Designing a minibinder against AP-4-A phosphorylase

This site on a bacterial AP-4-A phosphorylase posed a problem of mixed chemistry. It consisted mostly of loops, where nonpolar side chains lay among charged groups and backbone. A binder had to cover the greasy patches without stripping water from polar atoms and leaving them unpartnered.

Target sequence: MGAPNRFDPDPAEGHCPLCARIARGDAVAASPDGLAVAIRDAYPVAEGHTLVIPRRHEPDLLGLSAAETASLWALVHEVARGVLAETGADGFNVGVNAGVAAGQTVMHVHVHVIPRRLGDVPDPRGGVRWVLHERAPYWEDE

Starting binder: MTREEIKEREKIAKKIIKDFLREKGIEFDDKEILVSAWDGGANVILNPELVEDYADELYEKYGSEFTFVYKGHAQVYINYEELKEKYLN

This is the structural model for those sequences.
Amino acid sequence: MGAPNRFDPDPAEGHCPLCARIARGDAVAASPDGLAVAIRDAYPVAEGHTLVIPRRHEPDLLGLSAAETASLWALVHEVARGVLAETGADGFNVGVNAGVAAGQTVMHVHVHVIPRRLGDVPDPRGGVRWVLHERAPYWEDE
Amino acid sequence: MTREEIKEREKIAKKIIKDFLREKGIEFDDKEILVSAWDGGANVILNPELVEDYADELYEKYGSEFTFVYKGHAQVYINYEELKEKYLN
């Protein structure tokens, strides 16, 4: 039995929390071509934690067009620059949860920009490697 | 919305789907059912084989809508305010 496809609801009707936030004007930045926008994370892990997302409702990062991809990643760069300036953060991480296996639970592409400060964790080594907890501390293999 | 309110909505949404599966006698792994809630409702992410044959029934019983997410996962949307009136009261 194949997957039945009843219909894709209009994202602006609240079936996607990110579409809803775009529709109500939560964007704090947009790409010049309007294909990507930035919004603050609703549950930030650090001051300035920001999501960069395509305006179009697309669940799959690899489903973005070339133009959308270019605009998305260019906006990530601009957002990171702006957040560092605004918050005085010492660095940042960028990450995307692509697919359920990677922890995606909101099915609209969103790239996290997470500002970091020296001392916000005891040992910052590993960074994004910590998505695989048991394998992240490669320096302990010695 | 507070983090506690979101957690409660997530618990309710996940319970709705789990109770439905139990009612149908369908085996599932709790860890493979993911949920995300916001002020407009909740989305429950799970294996489409668990629910694809029941899309009309889920809509009729809970007002939930059924959306397929490409890459082998289904998304079941639940409007929290509507289901709160029917499920919590």
């Amino acid at each position: 039995m194949g997957a039945p496809n009843r219909f894709d609801p209009d994202p602006a009707e609240g079936h996607c929390p990110l579409c809803a936030r775009i529709a109500r004007g939560d964007a704090v930045a947009a790409s010049p071509d309007g294909l990507a926008v930035a919004i603050r994370d609703a549950y930030p892990v650090a001051e300035g934690h920001t999501l960069v997302i395509p305006r179009r409702h697309e669940p799959d990062l690899l489903g973005l067009s070339a133009a959308e991809t270019a605009s998305l990643w260019a906006l990530v760069h601009e957002v990171a620059r702006g957040v560092l300036a605004e918050t005085g953060a010492d660095g940042f991480n960028v990450g995307v949860n692509a697919g359920v296996a990677a922890g995606q639970t909101v099915m609209h592409v969103h790239v996290h920009v997470i500002p970091r400060r020296l001392g916000d964790v005891p040992d910052p080594r590993g960074g994004v490697r910590w998505v695989l907890h048991e394998r992240a501390p490669y320096w302990e293999d010695e | 919305m507070t983090r506690e309110e979101i957690k409660e909505r997530e618990k309710i949404a996940k319970k709705i789907i789990k109770d439905f599966l139990r009612e149908k006698g369908i085996e599932f792994d709790d860890k493979e059912i993911l949920v995300s809630a916001w002020d407009g409702g909740a989305n429950v992410i799970l294996n489409p084989e668990l629910v694809e044959d029941y899309a009309d029934e889920l809509y009729e019983k809970y007002g939930s809508e059924f959306t397929f997410v490409y890459k082998g996962h289904a998304q079941v949307y639940i409007n929290y305010e509507e289901l709160k009136e029917k499920y919590l009261n």

All structures and binding effects described here came from computation rather than experiment. Every swap was made in the binder and compared with the baseline, the best design up to that point. The first baseline, the starting binder, could not be placed reliably on the target.

Step 1. T67M in strand 3 came with H73W and Q75L in strand 4, at positions with no assignable contacts. The variant's predicted affinity decreased. It still lacked a reliable placement, so contacts could not explain the loss, and the swaps were dropped.

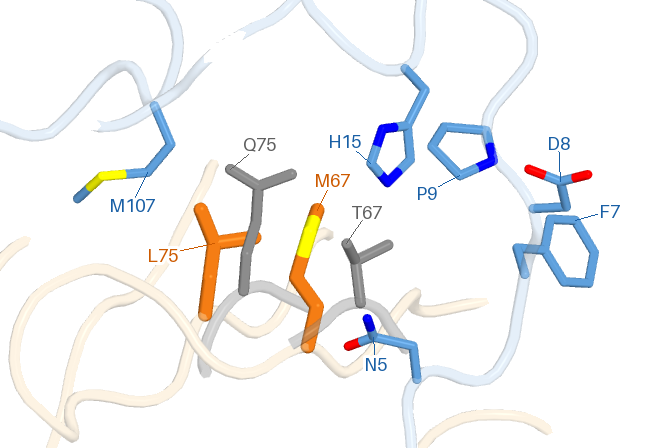
T67M and Q75L near target Phe7, His15 and Met107, with old side chains gray, new ones orange and target residues blue, as in all close-ups. Only one of the repeated predictions is pictured each time, with dashes for its possible hydrogen bonds; only those that persist from model to model count as bonds in the text.

Step 2. Y70P replaced a strand 3 tyrosine whose partners were unknown. The short version: likely no change in binding. The binder's placement stayed uncertain, and the baseline stood.

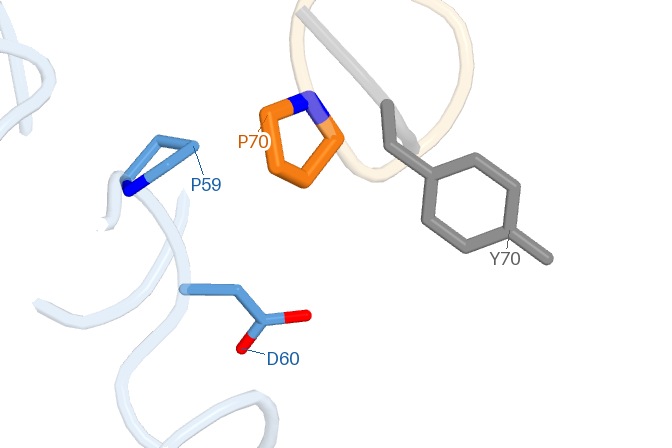
Y70P near target Pro59 and Asp60.

Step 3. D53E lengthened a loop acid and F66T removed a ring from strand 3, neither with known contacts. From what the model said, the pair likely had no effect on binding. No dependable interface emerged, and neither swap was kept.

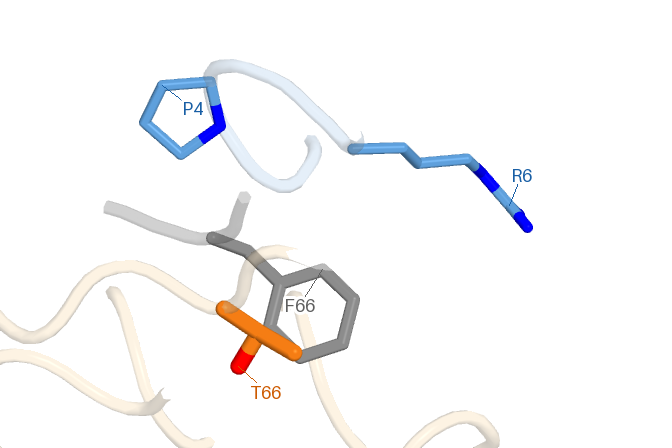
F66T near target Pro4 and Arg6.

Step 4. S36N in strand 1 joined E65D and F66I in strand 3, again without established contacts. Against the baseline, the trio likely won on binding, and it was adopted. A credible interface appeared: Asn36 rested on target Thr105 and Val106, Ile66 on target Phe7, and Asp65 on target His15, though close to the like charge of target Asp8. Isoleucine suits both a strand and an aromatic neighbor, but no single swap could be credited.

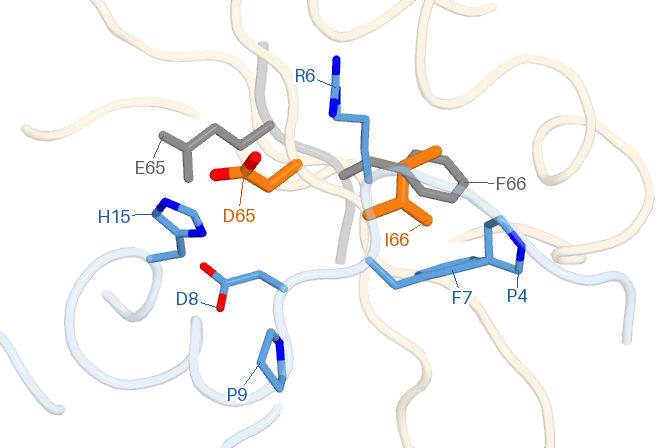
E65D and F66I near target Phe7, Asp8 and His15.

Step 5. I45Q altered a strand 2 residue that lay against target Met107. With it, the modelled binder gripped the target far worse. The complex could no longer be placed reliably, probably because a polar amide was a poor substitute for hydrocarbon beside methionine. Ile45 stayed.

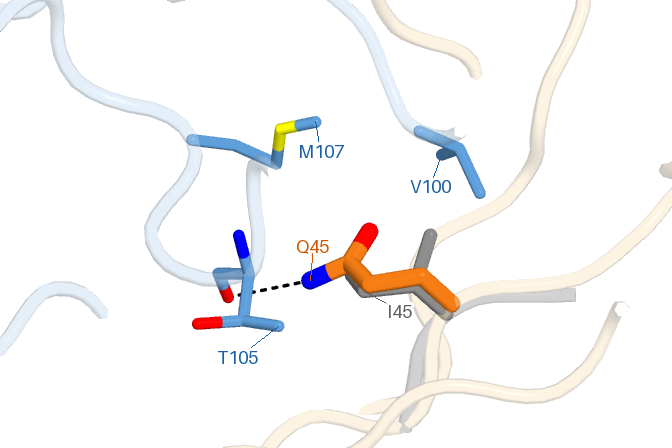
I45Q near target Val100, Thr105 and Met107.

Step 6. H73W, now alone, enlarged the ring resting on target Val100. It was expected to leave binding about as it was. Tryptophan met the same valine and found no new partner, so its extra surface apparently added little. His73 was retained.

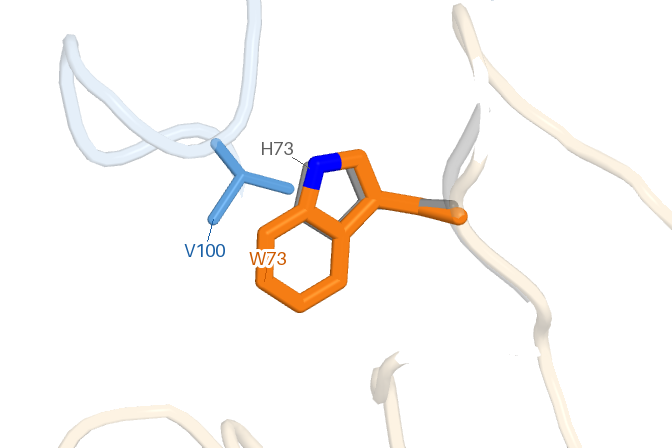
H73W beside target Val100.

Step 7. G40E changed a loop glycine with no lasting contact, while Y70P removed a ring touching target Pro59, Asp60, Ala98 and Gly99. Predicted affinity increased, and both swaps were carried forward. Glu40 grazed target Gly14 and Ala20, Pro70 kept only target Pro59 and Asp60, and binder Asp65 stopped resting on target His15. These contacts did not readily explain the gain, although replacing glycine and introducing proline can both stiffen a chain.

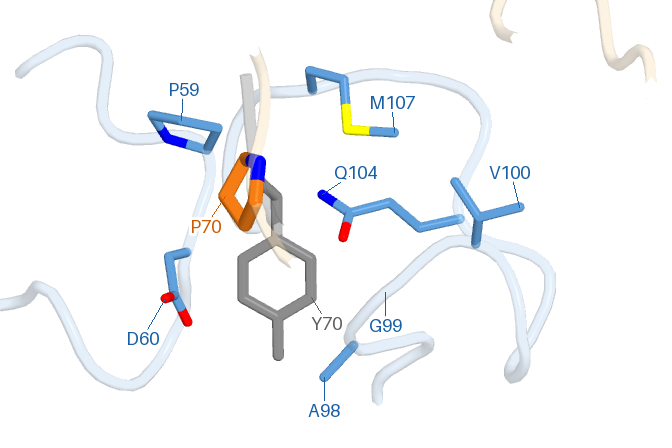
Y70P near target Pro59, Asp60, Ala98 and Gly99.

Step 8. I6A trimmed a helix 1 residue that leaned on target Tyr43. In short, binding was likely better, and the swap entered the baseline. Ala6 still reached the ring. Alanine favors helices, and its small size may have let the surfaces settle together.

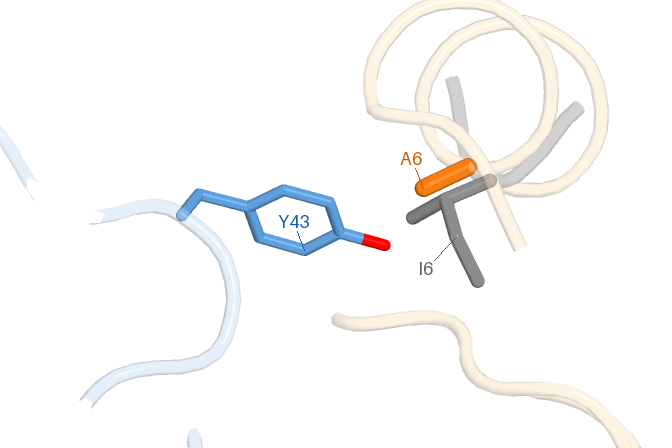
I6A beside target Tyr43.

Step 9. K71R in a loop and N79S in strand 4 changed residues with no persistent target partners. According to the model, the pair likely enhanced binding, so both stayed. Arg71 formed a salt bridge with target Asp60, while Ser79 remained unengaged. Arginine's broad charged group pairs well with a carboxylate, making it the more plausible contributor, though it was not tested alone.

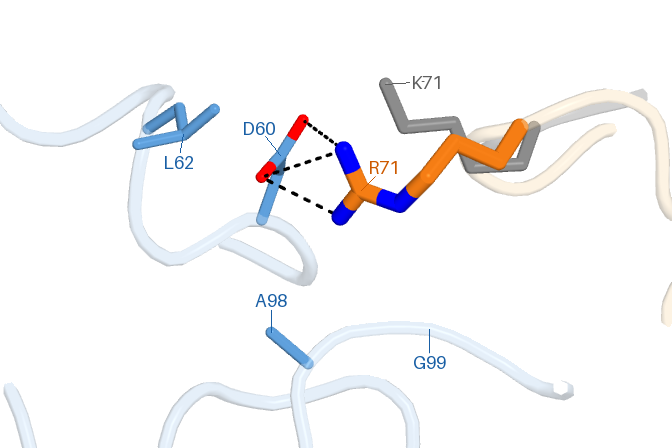
K71R near target Asp60 and Leu62.

Step 10. P48V replaced a loop proline that made no regular target contact. It likely beat the baseline on binding and was kept. Val48 brushed target Phe7, binder Leu34 gained target Gly103, and binder Ile45 left target Thr105. A small shift in seating may have mattered as much as the new nonpolar touch.

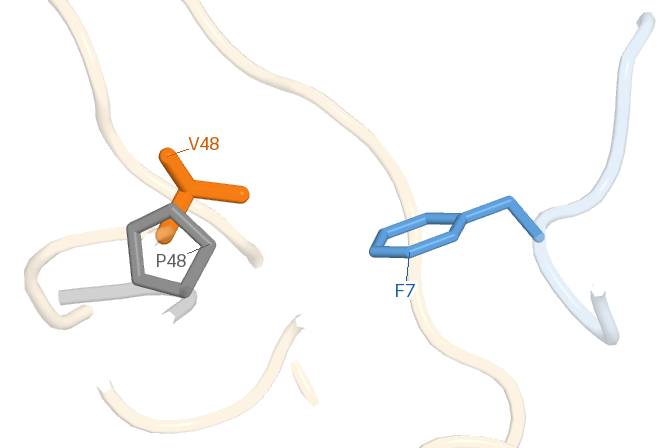
P48V beside target Phe7.

Step 11. L34M changed a strand 1 residue covering target Val100, Gly103 and Thr105, and I45T changed the partner of target Met107. The predicted grip was worse, and both were discarded. Met34 lost target Gly103, and Thr45 only skimmed target Val100, Thr105 and Met107, although binder Gln75 settled against that methionine. As in step 5, polarity at position 45 may have been costly.

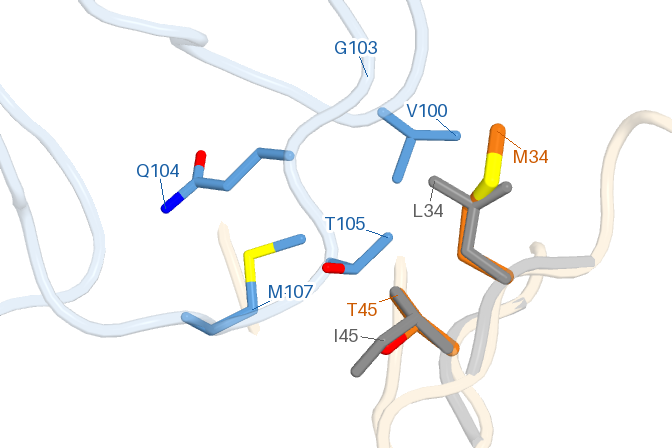
L34M and I45T near target Val100, Gly103, Thr105 and Met107.

Step 12. D65E lengthened an acid now hydrogen-bonded to target His15, and P70Y restored tyrosine where proline met target Pro59 and Asp60. The pair was expected to weaken binding greatly and was rejected. Glu65 lost the hydrogen bond, while Tyr70 found no additional partners. The longer acid may have overshot the histidine, but the two effects could not be separated.

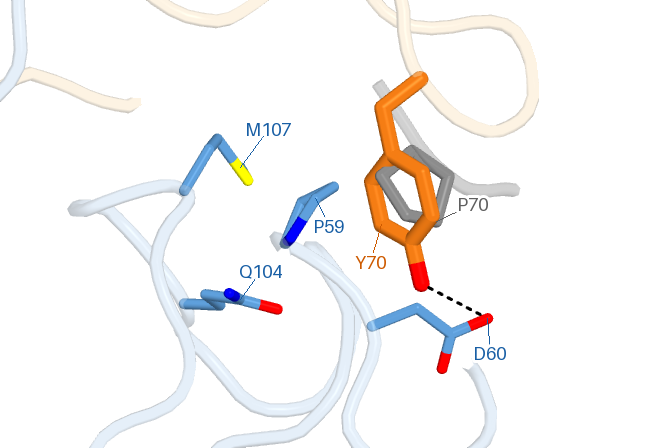
P70Y near target Pro59 and Asp60.

Step 13. E40D shortened the loop acid that lightly met target Gly14 and Ala20. Computed affinity fell sharply, so Glu40 stayed. Asp40 had no stable contact, binder Trp38 lost target Cys16, and binder Asp39 lost its salt bridge to target Arg24. With charge unchanged, the shorter side chain had probably disturbed the surrounding loop.

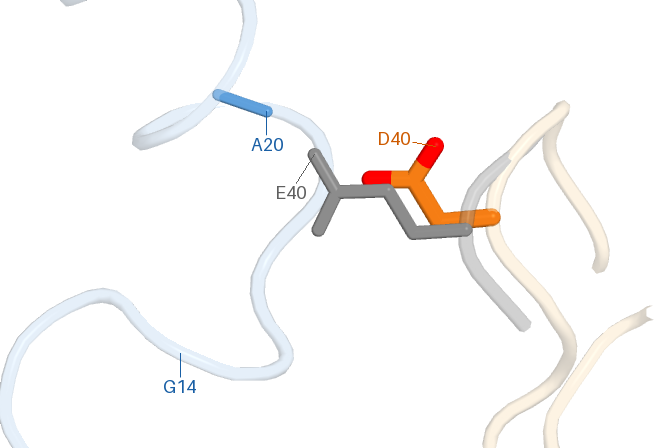
E40D near target Gly14 and Ala20.

Step 14. D39G removed the loop's partner for target Arg24, while D56E extended a helix 2 acid bordering target Ala3, Pro4 and Arg6. The verdict was likely much worse binding, and neither was kept. Both positions lost contact, though binder Trp38 gained target Gly14. The missing salt bridge was a plausible cause, but D56E may have shared the cost.

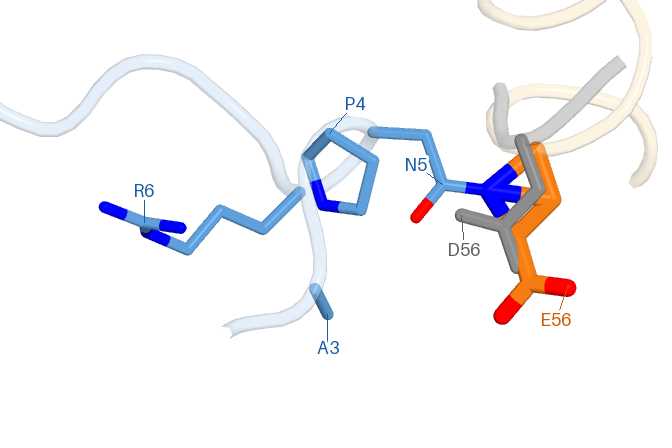
D56E near target Ala3, Pro4 and Arg6.

Step 15. A74V and Q75M altered strand 4, where Ala74 was unengaged and Gln75 skirted target His15 and Met107. By the model's account, they likely diminished binding, and the baseline held. Val74 grazed target Phe7, Met75 pressed on target Met107, and binder Ile45 regained target Thr105. However, binder Asp39 parted from target Arg24, perhaps outweighing the added packing.

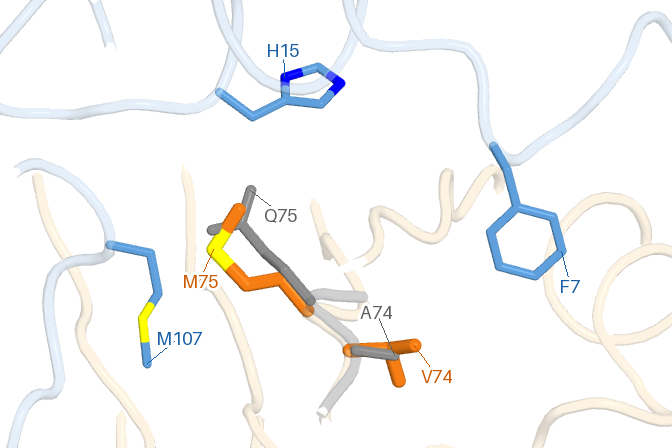
A74V and Q75M near target Phe7, His15 and Met107.

Step 16. A6L enlarged the residue just touching target Tyr43, and H73F changed the ring on target Val100. The pair likely lost heavily to the baseline on binding and was set aside. Leu6 met the tyrosine more fully, and Phe73 kept the valine. Binder Ile45 gained target Thr105, but binder Leu34 lost target Gly103. Steps 6 and 8 suggested bulk at position 6 as the likelier problem.

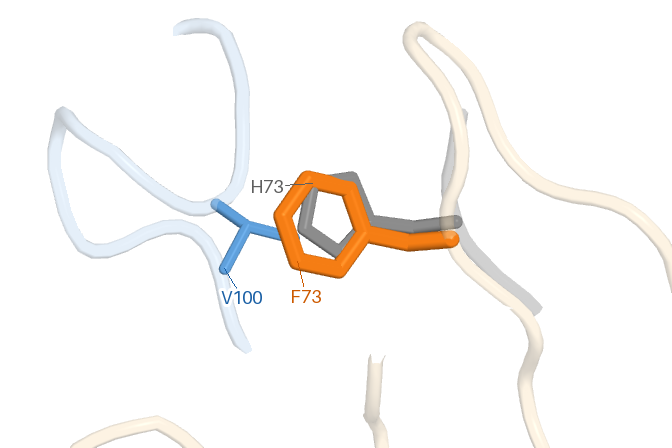
H73F beside target Val100.

Step 17. W38Y replaced a strand 1 indole spanning target His15, Cys16 and Pro17. The modelled binder held the target less well, so Trp38 remained. Tyr38 kept target Cys16 and Pro17 and hydrogen-bonded to the backbone of target His15, while the backbone of binder Met1 bonded to target Tyr43. These gains apparently did not repay the smaller ring and the loss of binder Asp39's bridge to target Arg24.

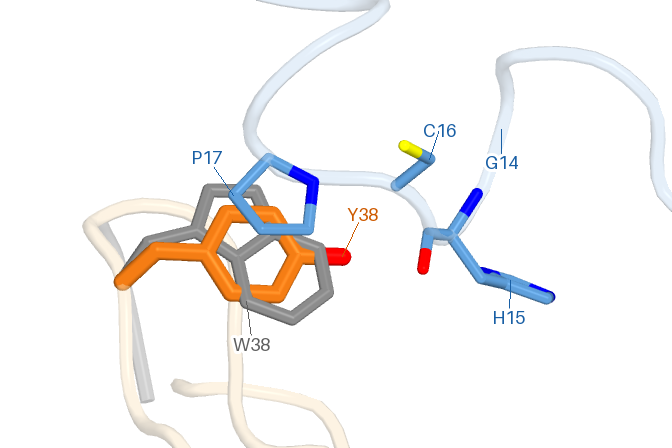
W38Y near target His15, Cys16 and Pro17.

Step 18. L34G removed the side chain over target Val100, Gly103 and Thr105, W38V shrank the one over target His15 to Pro17, and Y59F altered helix 2 against target Arg6. The set was expected to weaken binding severely and was dropped. Gly34 merely brushed target Thr105, Val38 kept only target Pro17, and Phe59 still met target Arg6. Binder Asn36 traded packing on target Thr105 for a hydrogen bond to its backbone. Lost nonpolar coverage in strand 1 seemed the likeliest cause.

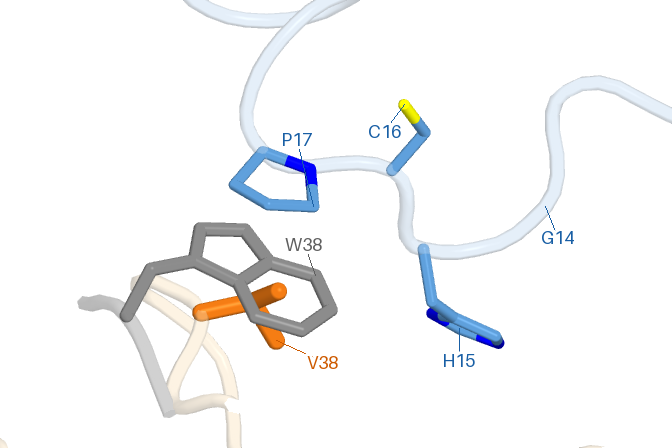
W38V near target His15, Cys16 and Pro17.

Step 19. E40G removed the side chain near target Gly14 and Ala20, and S64A changed a loop residue with no sustained contact. Predicted affinity decreased, and neither swap was kept. Gly40 grazed only target Gly14 and Ala64 stayed unengaged, although binder Tyr77 gained a hydrogen bond to the backbone of target Gly14. Together with step 13, this suggested that glutamate's length helped seat the loop.

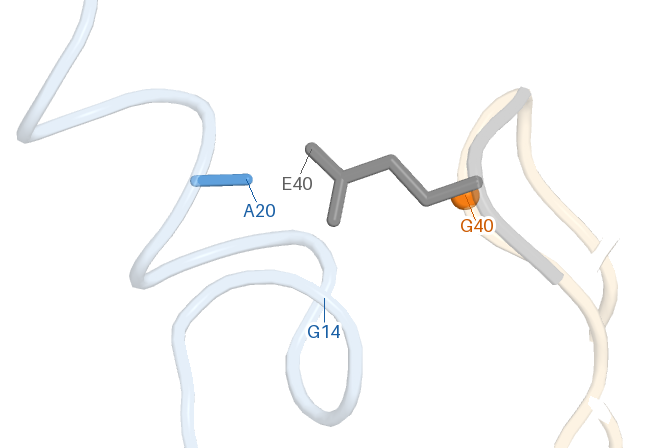
E40G near target Gly14 and Ala20.

The best design overall came from step 10 and carried I6A, S36N, G40E, P48V, E65D, F66I, Y70P, K71R and N79S. Its interface was modelled with confidence, and it was predicted to bind far better than the start.

Final binder: MTREEAKEREKIAKKIIKDFLREKGIEFDDKEILVNAWDEGANVILNVELVEDYADELYEKYGSDITFVPRGHAQVYISYEELKEKYLN

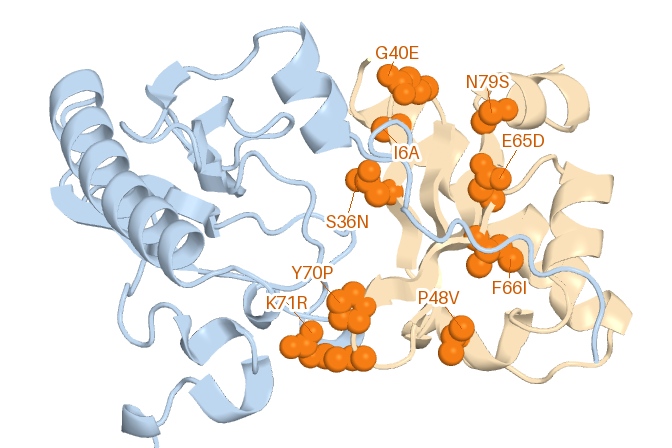
The whole final complex, with the target pale blue, the binder pale orange and side chains that differ from the start as orange spheres.

The predictions favored nonpolar coverage from the binder's strands: Ile45 on target Met107, Leu34 across target Val100, Gly103 and Thr105, and the broad ring of Trp38 over target His15 to Pro17. Ile66 and Phe68 met target Phe7, with Ile66 also bonding backbone to backbone with target Asp8, and Asn36 lay on target Thr105 and Val106.

Among the binder's polar residues, they favored an acid at 39 for target Arg24, arginine at 71 for target Asp60, and the short Asp65 for target His15, although none was changed alone. They also preferred glutamate at binder position 40, alanine at 6 and valine at 48. They argued against polarity at binder position 45, bulk at 6, smaller side chains at 34, 38 or 40, and new contacts gained at the expense of the salt bridge to target Arg24.